# Mutating a minibinder against a YdhG-like domain-containing protein

Target, YdhG-like domain-containing protein: MAAGQPPSTSSRNQRAAFDILPLVKKSKSGKGSSPLKRKGPPKTVGEYLRRVSEPARSRLNKMRAVIRSLVPRQATETISYGMPAFKHNGIMVWFAAFSDHCSLFPTASIIAKFKSQLKGFSTSKGTIHFPLDKPLPIPLIKRIVKARVTQLQKRRP

Starting minibinder: MTIDERLERALQALMRRYPAKTDAARERALDLFLSLQDALDASPGVTAEDITDEDLEALIEIARNPDEAEMFRRFDVLFERIRARARRRLQ

A model of the two together, with the target as the first chain:
């Protein structure tokens, strides 16, 4: 278990909160002694994923590949709000790991559109939660991403 | 500076001033900030210039609410103020 930030005498690592990314925490020592060279949020999706522990890393890589297969070829990967995102005429979707789930952020309007298909999932206004102990619902993720891509293509200034 | 850059800076300020203690709190804050981008997309009469630095400070304060429903109710009030400002600009 990675101690989060025990506010005890080993206080030197309390400032790791410069990372606004979700932190994995199931390691108790050593891993929390990451080099002091760590600086701020990751700049690439690859860097973000290297910081994520399993099983979340593999799930995010699978989600990443599915999203890439559906976005326009000119879409780029980026880090936005400290999270992986695909950008094409604005940010299309964000996705991230948290301690007990992976999230897809397709926006609130898309979630509202898919309300009936999302009955089996925990959601918030703009976020869908995929628990780490269940397989990713790839067909549903594809439909959601396709809908978001279509929405952005129809958006006018 | 673009509204996206301003929003990311405001989120960074939130996290620096009031670090999220749980993944749930962090995800809730992200959801709130991303909701402003979604609201702008859905409101063609509102532009980035209708959003002031005071509005972004208010968003930071709204994000501190531990009750998600109340947080989004306050967000709706804030966005209606922004919409009203945009309507006055267009007069």
């Amino acid at each position: 278990m990675a101690a989060g930030q025990p506010p005890s005498t080993s206080s030197r690592n309390q400032r790791a909160a410069f990372d606004i990314l979700p932190l994995v925490k199931k390691s108790k020592s050593g891993k929390g002694s990451s080099p002091l060279k760590r600086k701020g949020p990751p700049k690439t999706v690859g860097e973000y994923l290297r910081r994520v522990s399993e099983p979340a890393r593999s799930r995010l890589n699978k989600m990443r590949a599915v999203i890439r297969s559906l976005v326009p070829r000119q879409a780029t990967e980026t880090i936005s709000y400290g999270m992986p995102a695909f950008k094409h005429n604005g940010i299309m979707v964000w996705f991230a790991a948290f301690s007990d789930h992976c999230s897809l952020f397709p926006t609130a309007s898309i979630i509202a559109k898919f309300k009936s298909q999302l009955k089996g999932f925990s959601t918030s206004k703009g976020t869908i939660h995929f628990p780490l102990d269940k397989p990713l619902p790839i067909p549903l993720i594809k439909r959601i991403v396709k809908a978001r891509v279509t929405q952005l293509q129809k958006r006018r200034p | 500076m673009t509204i996206d850059e301003r929003l990311e800076r405001a989120l960074q300020a939130l996290m620096r001033r009031y670090p999220a203690k749980t993944d749930a709190a962090r995800e809730r804050a992200l959801d709130l900030f991303l909701s402003l981008q979604d609201a702008l997309d859905a409101s063609p009469g509102v532009t980035a210039e209708d959003i002031t630095d005071e509005d972004l400070e208010a968003l930071i304060e709204i994000a501190r609410n531990p009750d998600e429903a109340e947080m989004f109710r306050r967000f709706d009030v804030l966005f209606e103020r922004i919409r009203a400002r945009a309507r006055r600009r267009l007069q």

All structures and binding effects described here were computed, and none was measured.

## Round 1: p.Glu27Asp

Binder Glu27, on helix 2, lay against target Phe98, Phe105, Thr127 and His129 and hydrogen-bonded to that histidine. In silico, the p.Glu27Asp variant's affinity declined steeply relative to the starting design, which remained the running best. Aspartate only grazed target Phe98 and His101. It kept the charge but was one methylene shorter, so its carboxylate probably could not reach far enough.

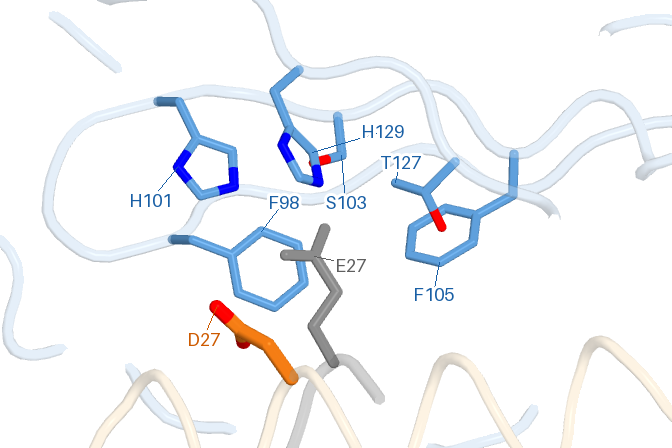
The p.Glu27Asp site, with the old side chain gray, the new one orange, and target residues including Phe98, His101 and His129 blue. Each close-up shows one of several predicted models, with close polar atoms joined by dashes; the text goes by what most predictions agree on, which may be fewer bonds.

## Round 2: p.Leu34Pro

Binder Leu34, on helix 2, rested on target Trp94. The p.Leu34Pro variant, set against the running best, was predicted to be a far weaker binder and was dropped. No reliable bound arrangement emerged. Proline lacks a backbone amide hydrogen and may have distorted the helix facing the target.

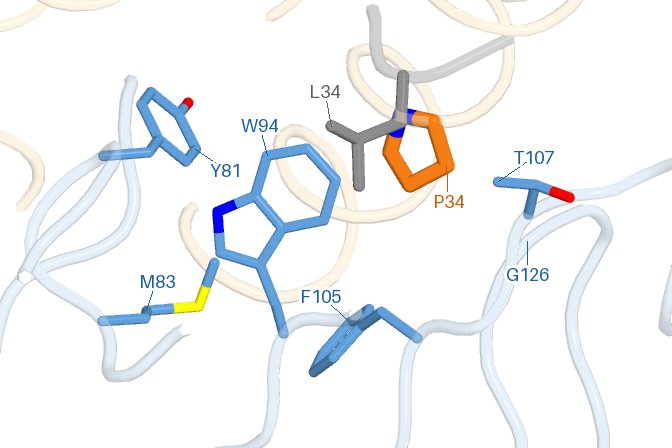
The p.Leu34Pro site with target Tyr81, Trp94 and Phe105.

## Round 3: p.Asp31Ala

The binder was altered by p.Asp31Ala on helix 2, where aspartate had touched target Lys125 and hydrogen-bonded to target Ser124 and the backbone of Lys125 and Gly126. Its modelled grip was thereby greatly loosened, so aspartate stayed. Alanine scarcely reached target Ser124, and binder Glu27 lost its packing against target Thr127. The carboxylate probably anchored this target loop through bonds that a methyl group cannot form.

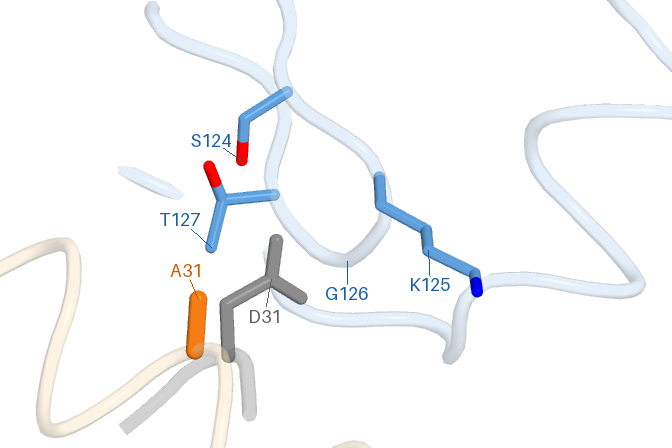
The p.Asp31Ala site with target Ser124, Lys125 and Gly126.

## Round 4: p.Glu68Tyr

Binder Glu68, on helix 4, had no persistent target contact. The p.Glu68Tyr mutation was expected to lower affinity and was not kept. Tyrosine leaned on target Lys125 and hydrogen-bonded to its backbone, while binder Asp31 lost its own bond to that backbone. The new contact may have displaced a more valuable one.

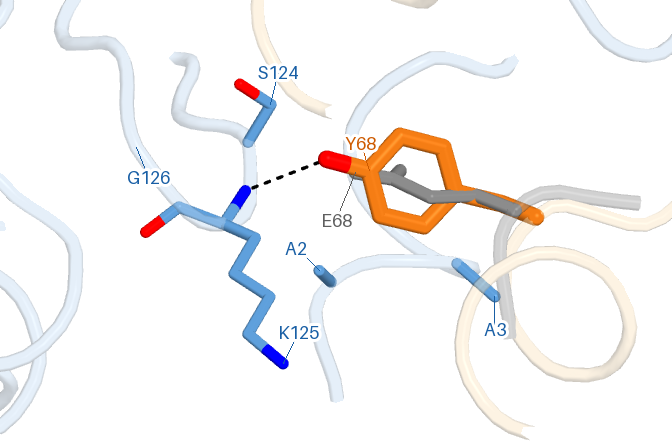
The p.Glu68Tyr site with target Ser124 and Lys125, the old binder overlaid on the new pose.

## Round 5: p.Glu8Thr and p.Leu30Phe

Binder Glu8, on helix 1, hydrogen-bonded to target Ser80, and binder Leu30, on helix 2, touched target Tyr81 and Phe105. Introducing p.Glu8Thr and p.Leu30Phe together decreased predicted affinity, and neither was retained.

Threonine only brushed target Tyr81, while phenylalanine met target Met83 and Phe105. The binder shifted, bringing its Leu7 onto target Tyr81 and breaking its Asp31 bond to the target Lys125 backbone. Lost hydrogen bonds or the bulkier ring could have been responsible, but the mutations' effects could not be separated.

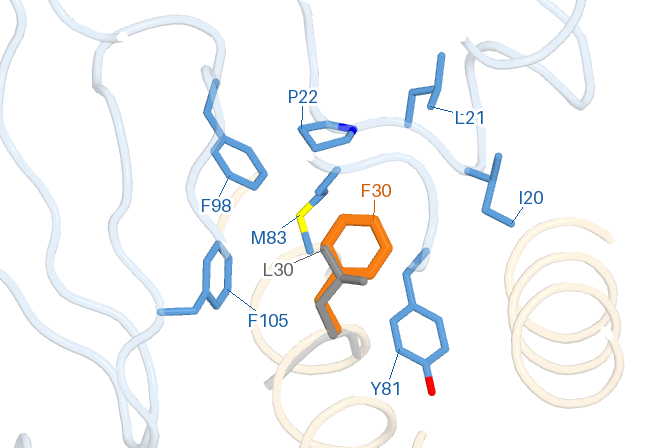
The p.Leu30Phe site with target Tyr81, Met83 and Phe105.

## Round 6: p.Leu30Gln

Binder Leu30, which lay against target Tyr81 and Phe105, was next mutated alone. Against the running best, p.Leu30Gln likely won on binding, as computed, and was carried forward.

Glutamine hydrogen-bonded to the target Tyr81 backbone and rested on target Met83. In the shifted pose, binder Leu7 and Gln37 engaged target Tyr81, and binder Ser35 met target Lys125. Binder Asp41 lost its salt bridge to target Arg155, and binder Glu27 its packing against target Thr127. An amide probably suited this site because it could satisfy a polar backbone group while its methylenes still made nonpolar contact.

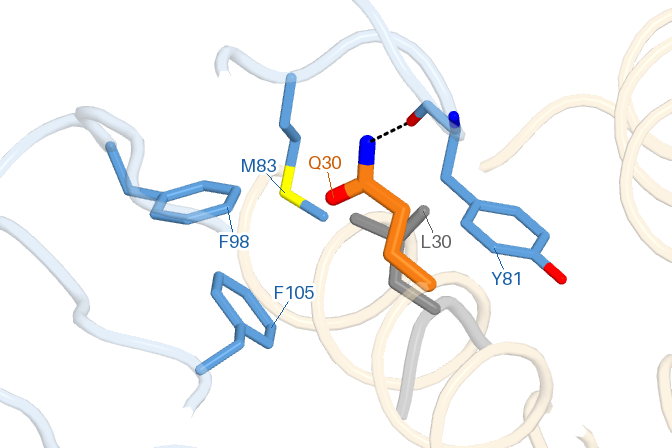
The p.Leu30Gln site with target Tyr81, Met83 and Phe105.

## Round 7: p.Leu7Val

Binder Leu7, on helix 1, now touched target Tyr81. In silico, the p.Leu7Val variant's affinity declined relative to the running best, so leucine stayed. Valine still touched the tyrosine, but the binder moved: its Ser35 left target Lys125, and its Asp38 lost salt bridges to target Arg148 and Arg155. The shorter side chain may have maintained contact at the cost of a poorer overall fit.

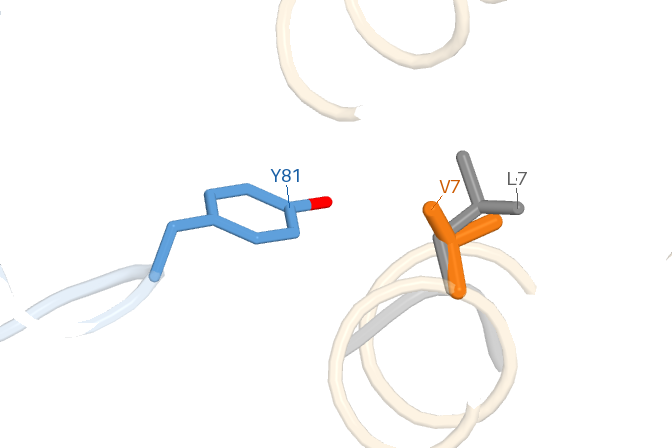
The p.Leu7Val site with target Tyr81, the old binder overlaid on the new pose.

## Round 8: p.Leu34Val

Binder Leu34 by now sat among target Tyr81, Trp94 and Phe105. The p.Leu34Val variant was predicted to be a stronger binder than the running best and replaced it.

Valine kept those aromatic partners and added target Thr107. As the pose adjusted, binder Gln30 reached target Phe105 and binder Gln37 reached target Trp94. Binder Ser35 and Phe75 left target Lys125, and binder Asp38 lost its bridge to target Arg148. A smaller hydrophobic residue that, unlike proline, preserved backbone hydrogen bonding probably let helix 2 settle better against the rings.

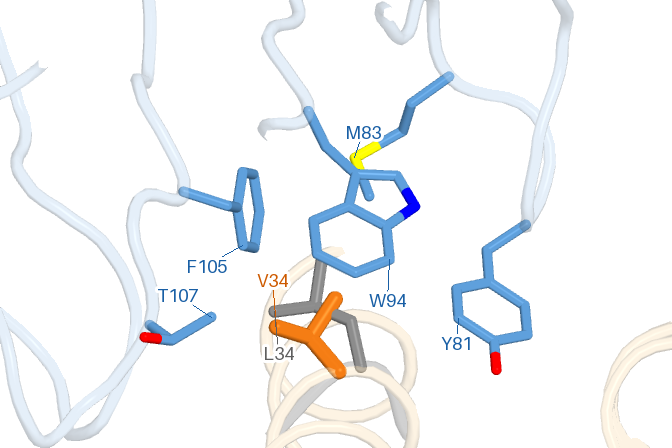
The p.Leu34Val site with target Tyr81, Trp94, Phe105 and Thr107.

## Round 9: p.Phe33Glu

The binder was altered by p.Phe33Glu on helix 2, where phenylalanine had lain against target Tyr81. Its predicted grip was thereby sharply loosened, and the mutation was discarded.

Glutamate still touched the tyrosine, but the binder shifted. Its Leu7 left target Tyr81, and its Glu8 and Glu27 lost hydrogen bonds to target Ser80 and Thr127, respectively. New contacts from binder Arg26 to target Leu21 and binder Asp31 to target Thr127 apparently did not compensate. A charge was probably costly in the nonpolar surroundings of the tyrosine ring.

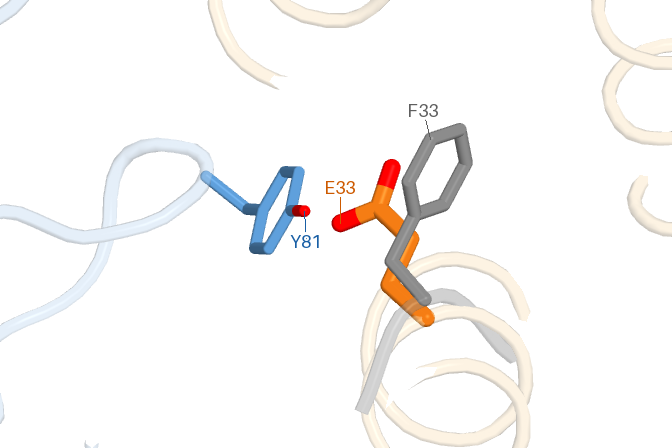
The p.Phe33Glu site with target Tyr81, the old binder overlaid on the new pose.

## Round 10: p.Lys21Asp

Binder Lys21 sat in a loop without a lasting target contact. The p.Lys21Asp mutation was expected to leave affinity roughly intact and was not adopted. Aspartate found no steady partner either, which probably explained why charge reversal mattered little. Binder Glu27 lost its hydrogen bond to target Thr127 without evident cost.

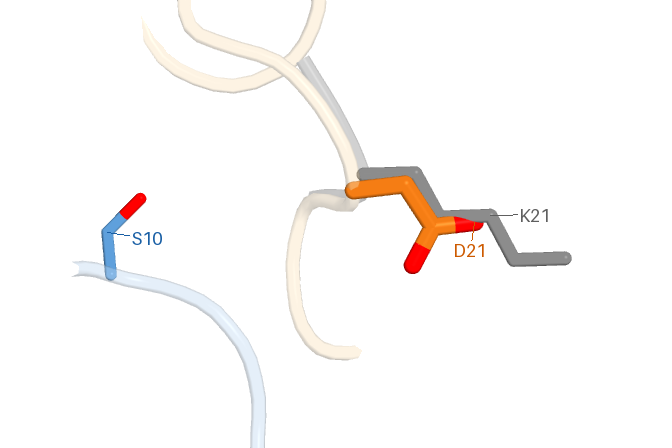
The p.Lys21Asp site with target Ser10.

## Round 11: p.Leu11Tyr and p.Phe75Gly

Binder Leu11, on helix 1, touched target Tyr81, while binder Phe75, on helix 4, no longer had a stable target contact. Introducing p.Leu11Tyr and p.Phe75Gly increased computed affinity, and both entered the running best.

The new tyrosine kept the packing and added a hydrogen bond to the target Tyr81 backbone; glycine stayed unengaged. Binder Asp31, Ser35 and Asp38 gained contacts with target Phe105, Lys125 and Arg148, respectively, while binder Glu8 and Glu27 lost bonds to target Ser80 and Thr127. Tyrosine's combination of ring and hydroxyl was a plausible cause, but neither mutation was tested alone.

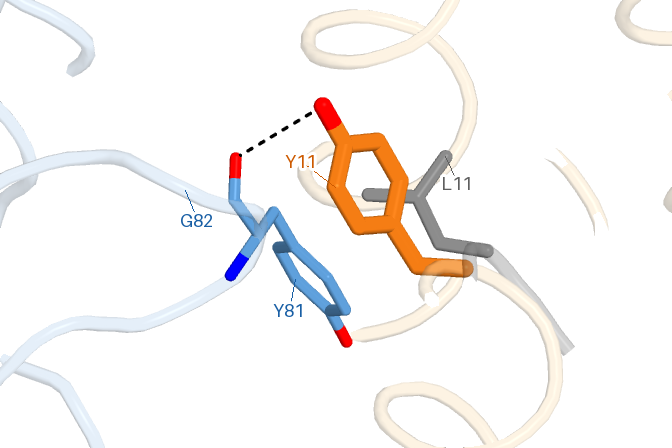
The p.Leu11Tyr site with target Tyr81 and Gly82.

## Round 12: p.Ala42Ser

Binder Ala42, on helix 2, rested against target Arg155. Against the running best, p.Ala42Ser likely tied on predicted binding and was not kept. The pose shifted and serine only skimmed the arginine, suggesting that this contact contributed little.

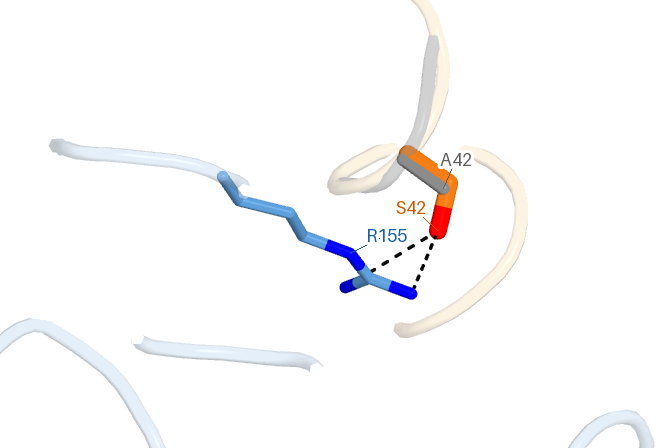
The p.Ala42Ser site with target Arg155.

## Round 13: p.Ala42Met

Binder Ala42, still against target Arg155, was next given a longer side chain. In silico, the p.Ala42Met variant's affinity was on par with the running best, so alanine stayed. Methionine touched target Gln151 and Arg155, but the binder shifted and its Asp38 lost the salt bridge to that arginine. Gain and loss may have cancelled.

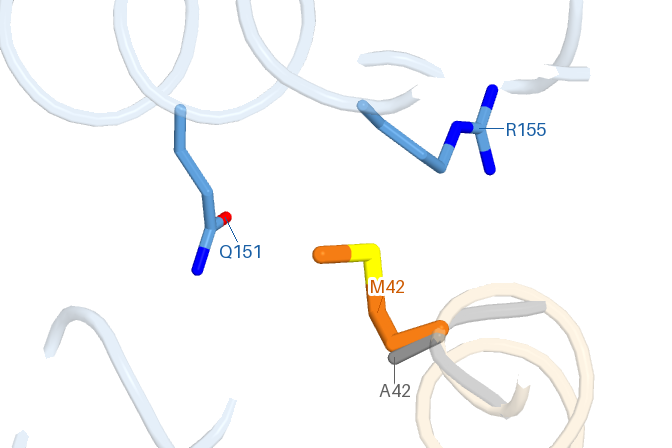
The p.Ala42Met site with target Gln151 and Arg155, the old binder overlaid on the new pose.

## Round 14: p.Glu8Asp

Binder Glu8 now touched target Tyr81 and hydrogen-bonded to its backbone. The p.Glu8Asp variant, set against the running best, was modelled as a roughly equivalent binder and was not adopted. Aspartate preserved these interactions, suggesting that reach mattered less here than at binder position 27. Binder Asp4 gained contact with target Ile91, while binder Glu68 lost a hydrogen bond it had acquired to target Ser124.

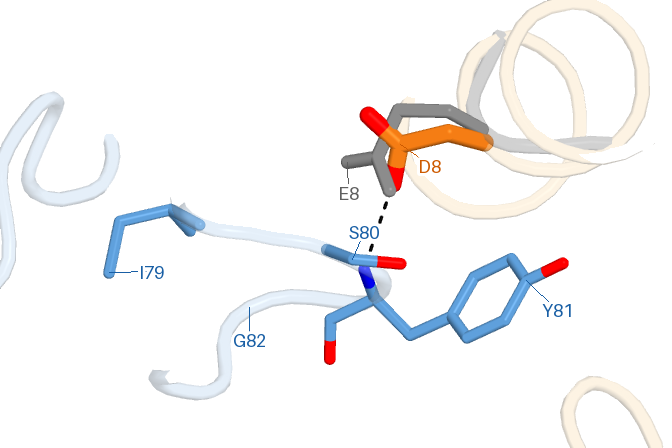
The p.Glu8Asp site with target Ser80 and Tyr81, the old binder overlaid on the new pose.

## Round 15: p.Phe33Ile and p.Gln37Gly

On helix 2, binder Phe33 touched target Tyr81, while binder Gln37 hydrogen-bonded to that tyrosine and lay against it and target Trp94. The binder was altered by p.Phe33Ile and p.Gln37Gly. Its predicted grip stayed about as it was, and the pair was not retained.

Isoleucine kept the tyrosine contact, whereas glycine lost glutamine's interactions. In the shifted pose, binder Asp4 engaged target Tyr81 and Ile91, and binder Tyr11 met target Gly82. Nonpolar character may have sufficed at position 33, though the mutations could have offset each other.

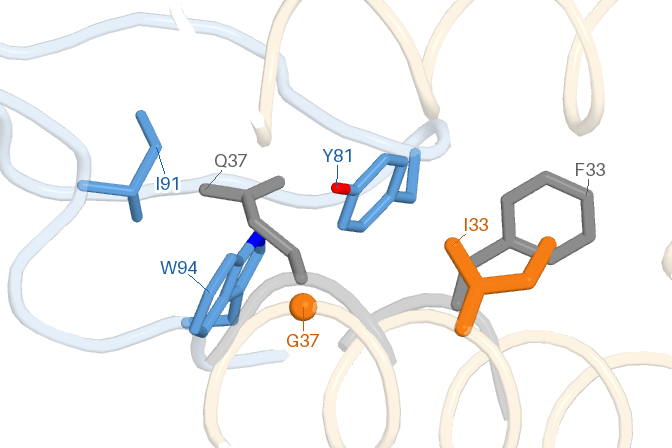
The p.Phe33Ile and p.Gln37Gly sites with target Tyr81, Ile91 and Trp94.

## Round 16: p.Asp38Glu

Binder Asp38, on helix 2, touched and hydrogen-bonded to target Thr107 and formed salt bridges with target Arg148 and Arg155. The p.Asp38Glu mutation was expected to leave affinity essentially intact, and aspartate stayed. Glutamate kept everything but the hydrogen bond, so charge probably mattered more than length beside these flexible arginines.

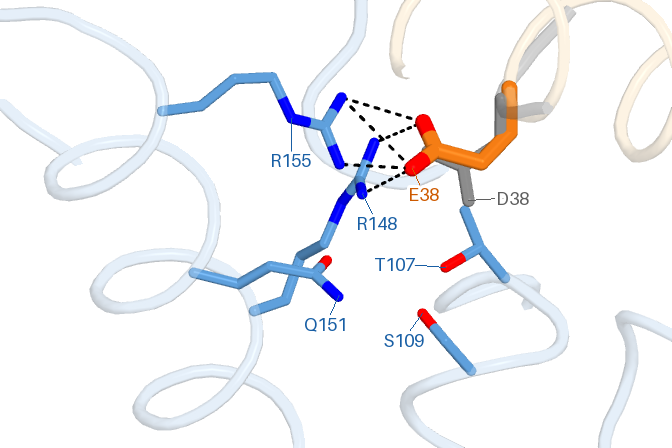
The p.Asp38Glu site with target Thr107, Arg148 and Arg155.

## Round 17: p.Arg26Gln

Binder Arg26, on helix 2, lay against target Phe98, near the like charge of target Arg15. Introducing p.Arg26Gln left predicted affinity about unchanged, and it was not kept. The pose shifted and glutamine made no consistent contact. Relief from repulsion may have balanced the lost packing.

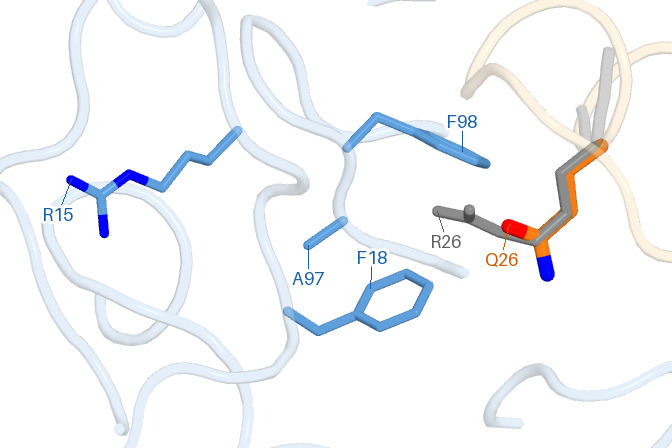
The p.Arg26Gln site with target Arg15 and Phe98.

## The overall best design

The best design came from round 11 and carried p.Leu11Tyr, p.Leu30Gln, p.Leu34Val and p.Phe75Gly. Its predicted binding ranked far above that of the start, and its interface was modelled with confidence.

Final sequence: MTIDERLERAYQALMRRYPAKTDAARERAQDLFVSLQDALDASPGVTAEDITDEDLEALIEIARNPDEAEMFRRGDVLFERIRARARRRLQ

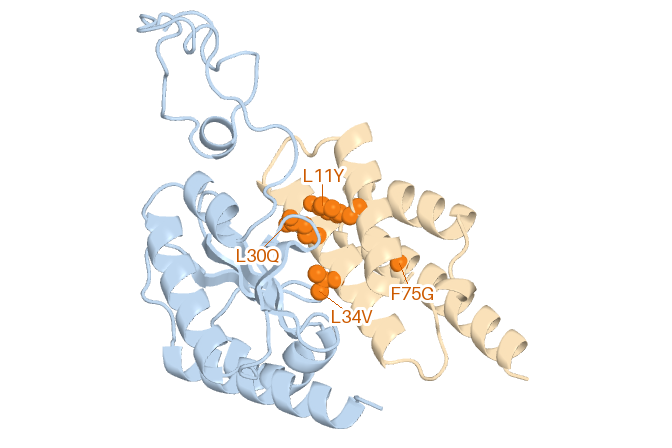
The final complex, with the target pale blue, the binder pale orange and side chains differing from the start as orange spheres.

## What this target wants from a binder

The predictions favored an interface carried by binder helix 2. Its polar anchors were Glu27, long enough to hydrogen-bond to target His101, Ser103 and His129, and Asp31, holding the target loop from Ser124 to Gly126. They also favored glutamine at binder position 30, bonding to the target Tyr81 backbone, and a compact valine at 34 against target Tyr81, Trp94 and Phe105. Either acidic residue served at binder position 38, opposite target Arg148 and Arg155.

Around target Tyr81, the predictions favored binder Leu7 and a hydrophobic residue at 33, and accepted either acid at 8. Binder Tyr11 added a hydrogen bond there, though its benefit was seen only alongside Gly75. Binder positions 21, 26 and 42 tolerated the mutations tried.

The changes to avoid in the binder, as predicted, were shortening residues 7 or 27, removing the carboxylate at 31, and placing glutamate at 33, proline at 34 or tyrosine at 68. Threonine at 8 combined with phenylalanine at 30 was also disfavored.